The target was a helix-turn-helix domain-containing protein from the archaeal group Nitrososphaerota, or possibly a single domain of it. Its site was a patch of helices and adjoining loops, rich in charged side chains.

Target sequence: MGMLLPSEVESKALLPALRAVIVNLLVKKYELPQRRVAEALGITQPAVSNYLRMVRGKMRFLSENNVVQEVAEEIAKAIVEGEKEERIRGMLQAALVRLRRERVLCIAHKTLEPVLDVDSCHICD

The binder was an antibody Fv with a heavy chain (HC) and a light chain (LC).

Starting design: VH: QVQLQESGAEVMKPGASVKISCKATGYDFAKSYMEWMKQRPGGGLEYIGEINPRRGKAYYNEKFKGKATFTADTSSNTAYMQLSSLTSEDSAVYYCARDKKGTSYWGQGTTLTVSS VL: DIELTQSPATLSVTPGDSVSLSCRASQSVNNQLHWYQQKSHEPPRLLIKYASTRMSGIPSRFSGSGSGTDFTLSINSVETEDFGMYFCGQTEYDPVTFGGGTKLEIK

Predicted structure:
Amino acid sequence: MGMLLPSEVESKALLPALRAVIVNLLVKKYELPQRRVAEALGITQPAVSNYLRMVRGKMRFLSENNVVQEVAEEIAKAIVEGEKEERIRGMLQAALVRLRRERVLCIAHKTLEPVLDVDSCHICD
Amino acid sequence: QVQLQESGAEVMKPGASVKISCKATGYDFAKSYMEWMKQRPGGGLEYIGEINPRRGKAYYNEKFKGKATFTADTSSNTAYMQLSSLTSEDSAVYYCARDKKGTSYWGQGTTLTVSS
Amino acid sequence: DIELTQSPATLSVTPGDSVSLSCRASQSVNNQLHWYQQKSHEPPRLLIKYASTRMSGIPSRFSGSGSGTDFTLSINSVETEDFGMYFCGQTEYDPVTFGGGTKLEIK
Repeated sequence: MGMLLPSEVESKALLPALRAVIVNLLVKKYELPQRRVAEALGITQPAVSNYLRMVRGKMRFLSENNVVQEVAEEIAKAIVEGEKEERIRGMLQAALVRLRRERVLCIAHKTLEPVLDVDSCHICD
Repeated sequence: QVQLQESGAEVMKPGASVKISCKATGYDFAKSYMEWMKQRPGGGLEYIGEINPRRGKAYYNEKFKGKATFTADTSSNTAYMQLSSLTSEDSAVYYCARDKKGTSYWGQGTTLTVSS
Repeated sequence: DIELTQSPATLSVTPGDSVSLSCRASQSVNNQLHWYQQKSHEPPRLLIKYASTRMSGIPSRFSGSGSGTDFTLSINSVETEDFGMYFCGQTEYDPVTFGGGTKLEIK
């Protein structure tokens, strides 16, 4: 168990969880074929399958977070409506900023370092 | 109001290449995938693949990799499918099709005849 | 590839008869099964999506049912404009595949 920086928590837990929720919405709610989900997100089809498994696995309570669900829905809807890649990327970046401000990053941090007392820790603020 | 106009019928010799066009009107061409289908005499339908017109990214059914090549020109709202190394097995009607939520639009079809 | 087997190959009926067309998948395609109509010299037209959802403008005499591997298209009181070919197609697994079709013809 190492000490994780906020940027490491973001890349190892928060961003993957956000992507997993977006993939799940695109496949399950919007019924896109996985090949189109992969093309839209610039990832491989095996990665789409991996993200679908992640939303039901160890990242589940992070994925079920209301703010995560809200920003993921906005991004998924923009993808379905055919928005340009530049706009989708900007929405992802804005989503990560909001998720940090709303202390969702701290929840992700607890997932990676379970002994951390997130109520008294402000490293991710 | 959505219309997909394909290029005219083609008669080709074995070994040649052909390029079929599909001009779209009545919607934002760049925002929808364009699909391609093959229908041989006797009615069998096969999915060839699709292209994202804005990104130029194509997906091909494995059966048609090396046979079909998709391109799209967003300035003319036209999708293209090139078929290479033609054989008699390529004789068919070829459709472009565009999927939109709750609707499906097909071109009128392009008949390709490959004969020696 | 998912094989879709349609039966019967041909149905000969008189207008007013009710018919059922079968489509069986080689493995479960969940609800990702769609029905198309093709009249002579026309491109296919989507009738039913996701096994049972009728497309806008399709008469209520057309209905779809089933899930998994066994699907049925029903036409209550066939009309003269209904004669032609009917295909099922699946989008659950790549590549998209179609059945061989059922010809609905006048007796």

Every statement about binding here rests on a predicted interface, so structures and outcomes alike were computed, not measured. Numbering runs sequentially along each chain. Binder residues carry HC or LC, and unprefixed residues belong to the target.

The starting design served as the initial running best. The first mutant changed Y to E at HC position 33, where the tyrosine lay against R36 and hydrogen-bonded to E39. Computed binding stayed about level, and the tyrosine was kept. The glutamate formed a salt bridge with R36 but sat near the negative E39, and the pose shifted. Attraction and repulsion may have roughly cancelled.

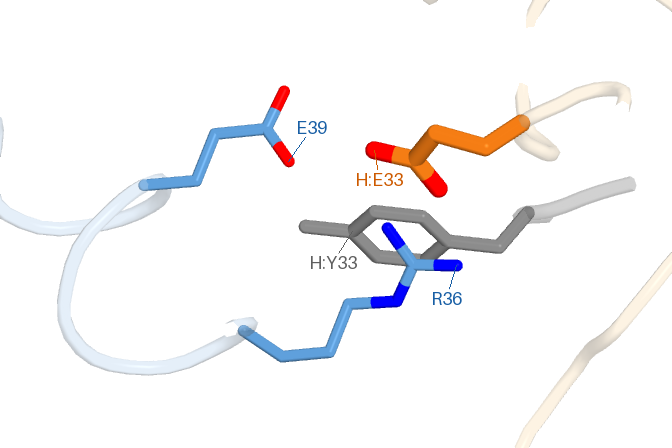
Y to E at HC position 33 beside R36 and E39, with the old side chain gray, the new one orange and target residues blue. In every panel, a dashed line is a polar contact in that particular model; the description keeps to bonds found in a majority of the models.

Next came Y to F at LC position 50, whose tyrosine rested on E31 and hydrogen-bonded to it. This mutant ranked about the same and was set aside. Phenylalanine, which lacks the hydroxyl, kept the packing without the hydrogen bond, suggesting that the bond added little.

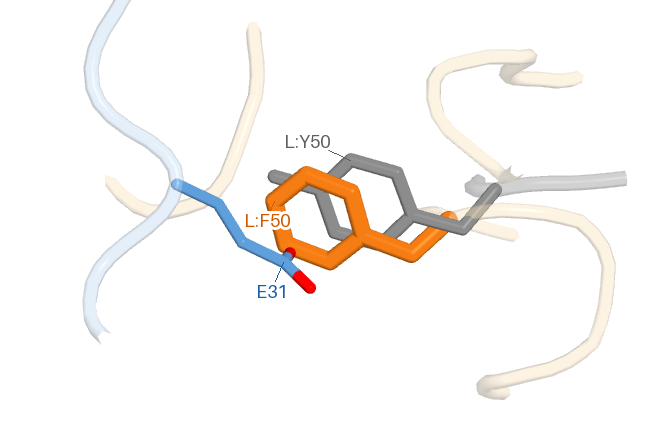
Y to F at LC position 50, shown with E31.

The mutation E to D at HC position 35 altered a residue that made a salt bridge with R36. Computed binding went down, so the glutamate stayed. No reliable pose emerged from which to read contacts. Aspartate has the same charge but is one carbon shorter, so it may have reached the arginine less well.

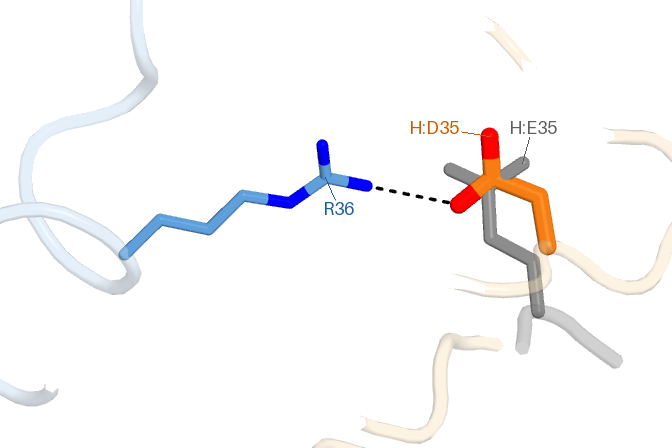
E to D at HC position 35, shown with R36.

Another mutant combined E to D at HC position 35, E to D at HC position 50 and V to A at LC position 96. HC E35 paired with R36, HC E50 lay against R35 and formed salt bridges with both arginines, and LC V96 only grazed R35. The combination ranked far lower and was dropped. The model could not place this binder with confidence. Shortening both acids plausibly disrupted the pairing with the arginines, though this mutant alone could not apportion the loss.

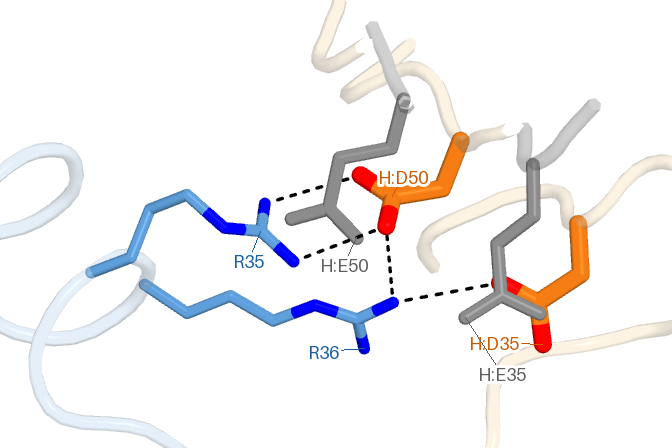
E to D at HC positions 50 and 35, shown with R35 and R36.

E to D at HC position 50 was then tried alone, at the glutamate that bridged R35 and R36. It was computed to be strongly unfavorable and was not kept. Again the pose was uncertain. This mutation was thus sufficient for a large predicted loss, probably because engaging both arginines required the full length of glutamate.

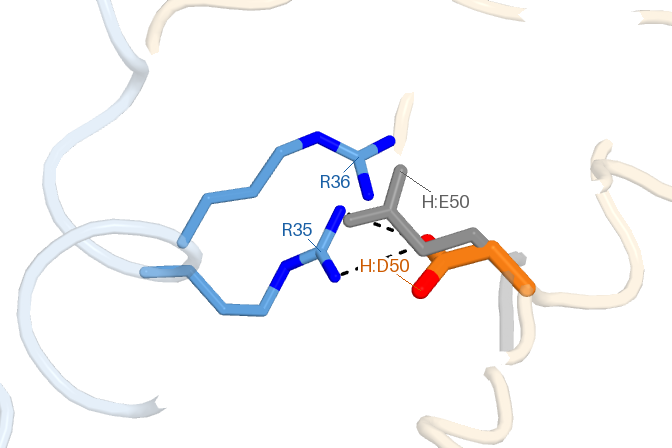
E to D at HC position 50, shown with R35 and R36.

In the third HC binding loop, K to F at position 101 replaced a lysine that had no lasting contact with the target. Computed binding went up, and this mutant became the running best. The ring settled against L32 and V80, likely burying nonpolar surface that the lysine had left unused. Elsewhere, HC E35 gained a salt bridge with R35 and HC D99 gained one with R36, while a few contacts disappeared, including the hydrogen bond from HC Y47 to R35.

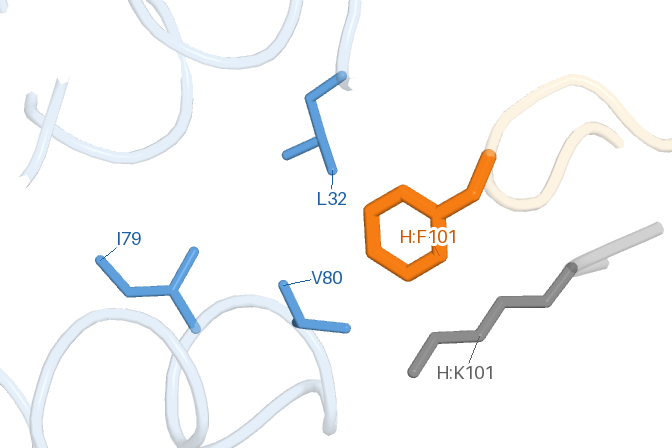
K to F at HC position 101 near L32, I79 and V80, with the old binder laid onto the new pose.

On that background came D to N at LC position 94. The aspartate lay against R35, formed a salt bridge with it and hydrogen-bonded to Q45 through both side chain and backbone. By the model, the mutant was more likely to bind, and it became the running best. Asparagine kept the packing and the backbone bond but gave up the other two interactions, while LC Y93 gained a hydrogen bond to Q34. These contacts did not clearly explain the gain. Perhaps R35, already paired with two HC glutamates, had little use for another acid.

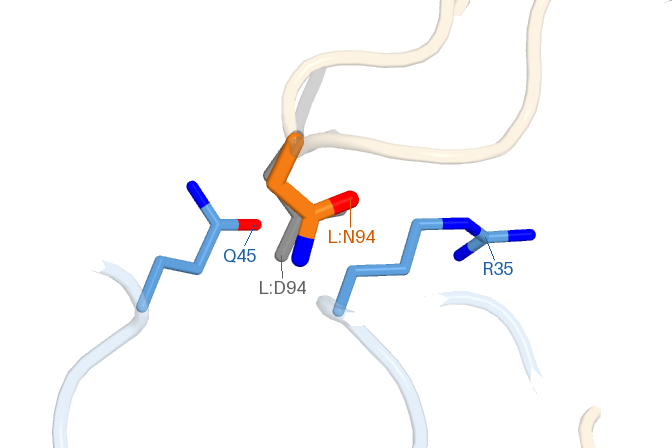
D to N at LC position 94, shown with R35 and Q45.

Nearby, E to R at LC position 92 changed a glutamate that packed against Q34 and hydrogen-bonded to its side chain and backbone. Its own backbone also bonded to those of Q34 and R35. Computed binding went down sharply, and the glutamate was retained. Arginine preserved the packing and the bonds between backbones, but the side-chain hydrogen bonds vanished, as did the one from LC Y93. A positive charge so near R35 may have added to the cost.

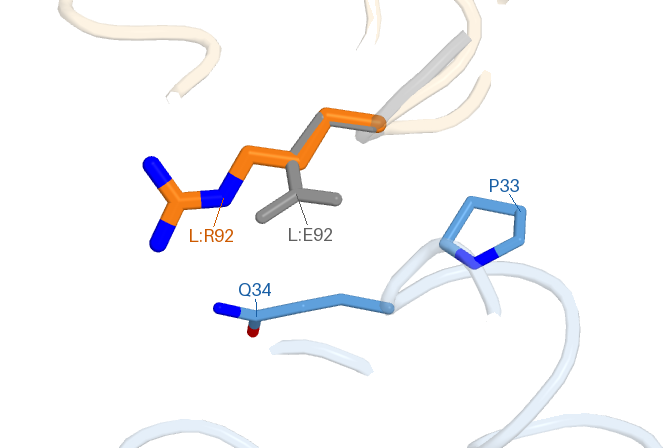
E to R at LC position 92, shown with P33 and Q34.

The next mutant carried D to T at HC position 28, E to D at LC position 92 and Y to K at LC position 93. HC D28 had no stable target contact, LC E92 held Q34 as just described, and LC Y93 lay against Q34 and Q45, hydrogen-bonding to the former. The ranking hardly moved, and the running best stood. HC T28 also made no stable contact, and LC K93 only brushed the target. LC D92, unlike arginine, still bonded through its side chain to the Q34 backbone, which suggested that either acid could serve here.

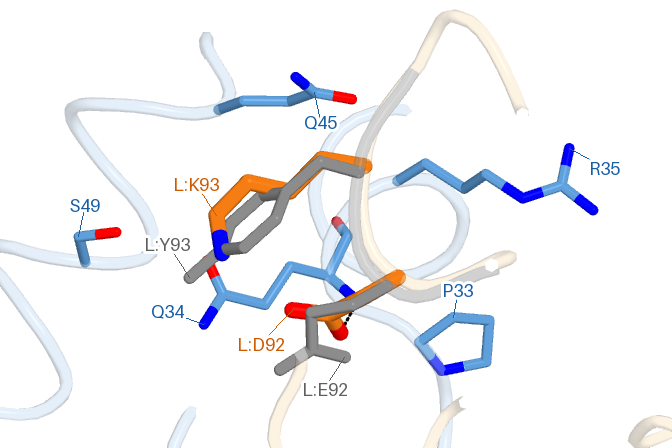
E to D at LC position 92 and Y to K at LC position 93, shown with P33, Q34, R35, Q45 and S49.

Y to L at HC position 33 was then joined with R to N at HC position 54 and Y to Q at LC position 50. In the running best, HC Y33 touched R36 and E39 and hydrogen-bonded to the latter, HC R54 bonded to the G82 backbone, and LC Y50 now only skimmed E31. The set was computed to be roughly neutral and was not carried forward. HC L33 still packed against R36, HC N54 grazed K84, and LC Q50 bonded to the E31 backbone. These positions seemed tolerant, although gains could have masked losses.

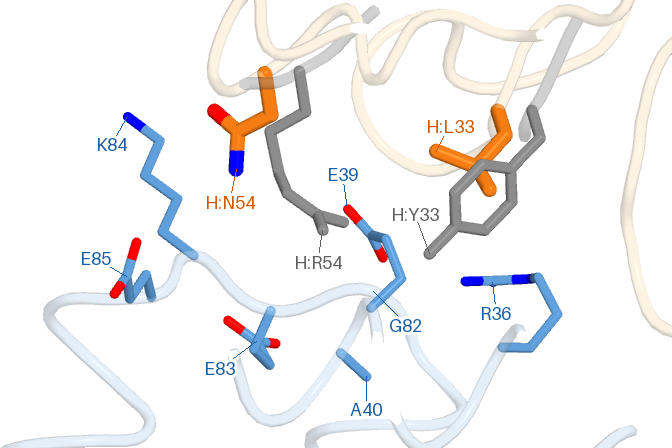
Y to L at HC position 33 and R to N at HC position 54, shown with R36, E39, A40 and G82 through E85.

A further mutant brought together E to Y at HC position 35, T to D at LC position 91 and V to Q at LC position 96. HC E35 formed salt bridges with both arginines, the backbone of LC T91 bonded to R35, and LC V96 now rested against R35. By the model, this design was far less likely to bind, and it was discarded. HC Y35 offered the arginines hydrogen bonds in place of salt bridges. Both new LC residues kept their R35 contacts, and LC D91 also touched P33, but LC E92 and LC Y93 lost hydrogen bonds to Q34. Losing the HC charge was a plausible cause, though it was not tested alone.

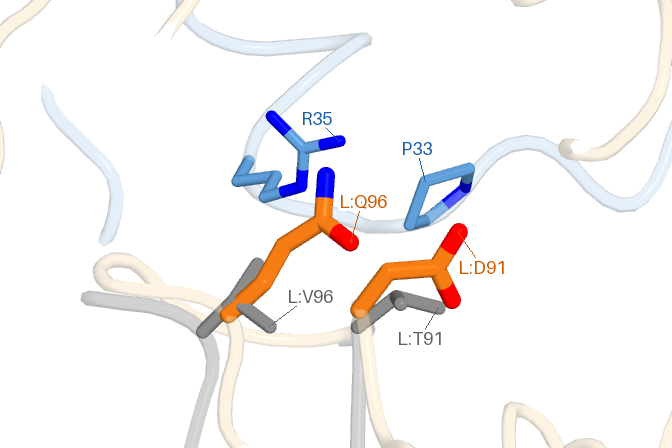
T to D at LC position 91 and V to Q at LC position 96, shown with P33 and R35.

F to R at HC position 101 replaced the ring that lay against L32 and V80. Computed binding was essentially unchanged, and phenylalanine stayed. Arginine still packed against V80. Since it is positive like the original lysine, the earlier gain probably had more to do with reaching this surface than with removing a charge.

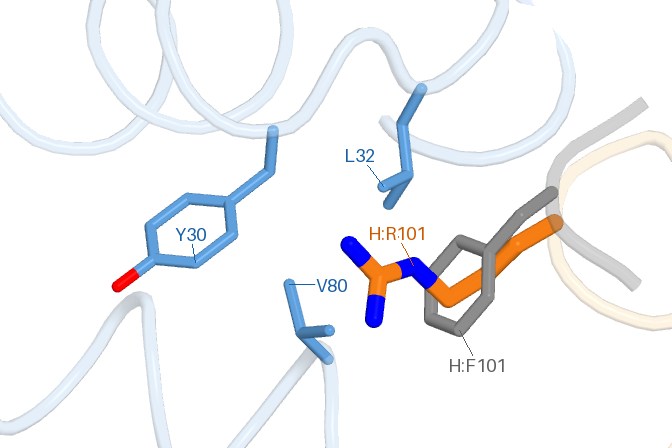
F to R at HC position 101, shown with Y30, L32 and V80.

N to G at LC position 30 removed a side chain in glancing contact with Q34. The mutant ranked alongside the running best and did not replace it. Glycine made no persistent contact, so this position apparently contributed little.

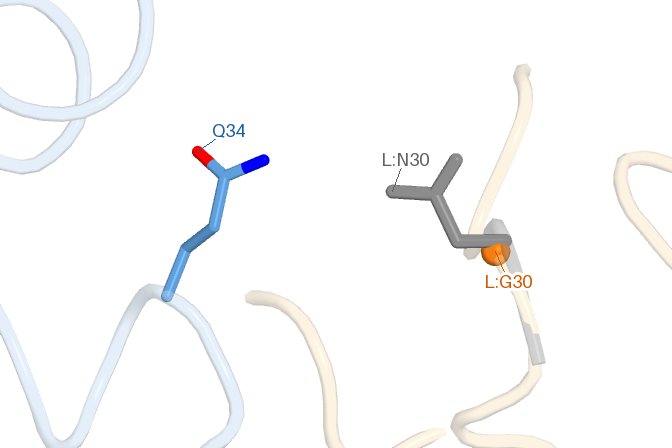
N to G at LC position 30, shown with Q34.

Another mutant combined N to M at HC position 52, R to K at HC position 54 and Q to A at LC position 32. HC N52 hydrogen-bonded to E39 and HC R54 to the G82 backbone, while LC Q32 bonded to the E31 backbone and touched P33. It ranked higher and became the running best. HC M52 and HC K54 both packed against G82, and the lysine also bonded to the E81 backbone and formed a salt bridge with E83. HC K31 gained a salt bridge with E81, and HC Y47 regained its bond to R35. LC A32 had no stable contact, and several contacts with E39 were lost. A closer fit to the acidic stretch around G82 may have outweighed those losses, but no single mutation could be credited.

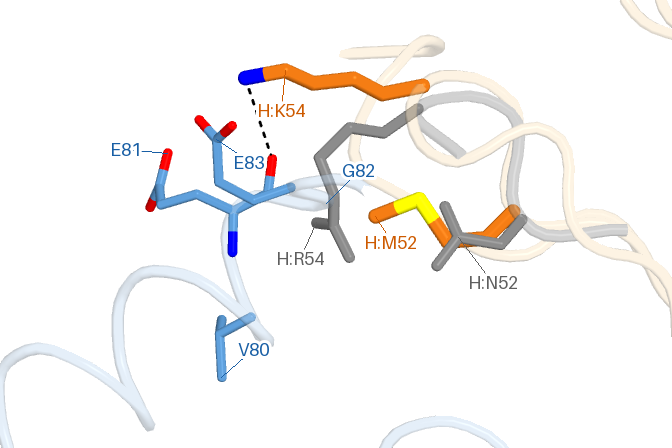
R to K at HC position 54 and N to M at HC position 52 near V80, E81, G82 and E83, with the old binder laid onto the new pose.

That design was the best overall, ranking far higher than the start, with a confidently predicted interface. It carried N to M at HC position 52, R to K at HC position 54, K to F at HC position 101, Q to A at LC position 32 and D to N at LC position 94.

Final design: VH: QVQLQESGAEVMKPGASVKISCKATGYDFAKSYMEWMKQRPGGGLEYIGEIMPKRGKAYYNEKFKGKATFTADTSSNTAYMQLSSLTSEDSAVYYCARDKFGTSYWGQGTTLTVSS VL: DIELTQSPATLSVTPGDSVSLSCRASQSVNNALHWYQQKSHEPPRLLIKYASTRMSGIPSRFSGSGSGTDFTLSINSVETEDFGMYFCGQTEYNPVTFGGGTKLEIK

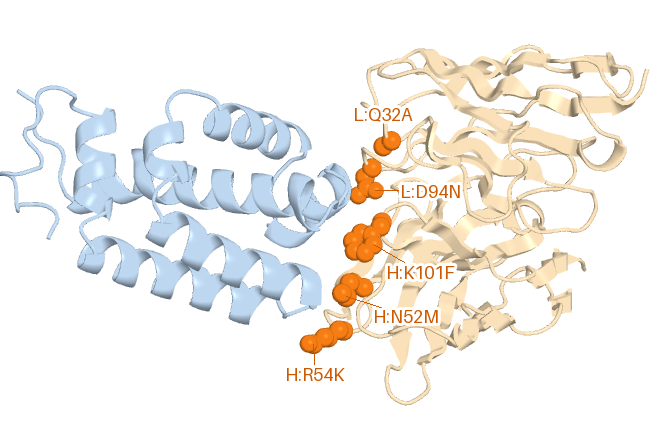
The whole final complex, with the target pale blue, the binder pale orange and side chains that differ from the start as orange spheres.

Above all, the predictions favored a binder that met R35 and R36 with glutamates at HC positions 35 and 50, supported by HC D99. On the LC, they favored an acid at position 92 to hydrogen-bond with Q34, and neutral asparagine over aspartate at position 94. HC position 101 did best with a side chain that packed against V80, as phenylalanine and arginine both did. Near E81, G82 and E83, the favored arrangement had methionine at HC position 52 and lysines at HC positions 31 and 54, though that evidence came from a combined mutant. HC position 33 and LC positions 30 and 50 appeared more forgiving. The changes to avoid, by the model, were shortening either central glutamate, placing arginine at LC position 92, and introducing HC Y35, LC D91 and LC Q96 together.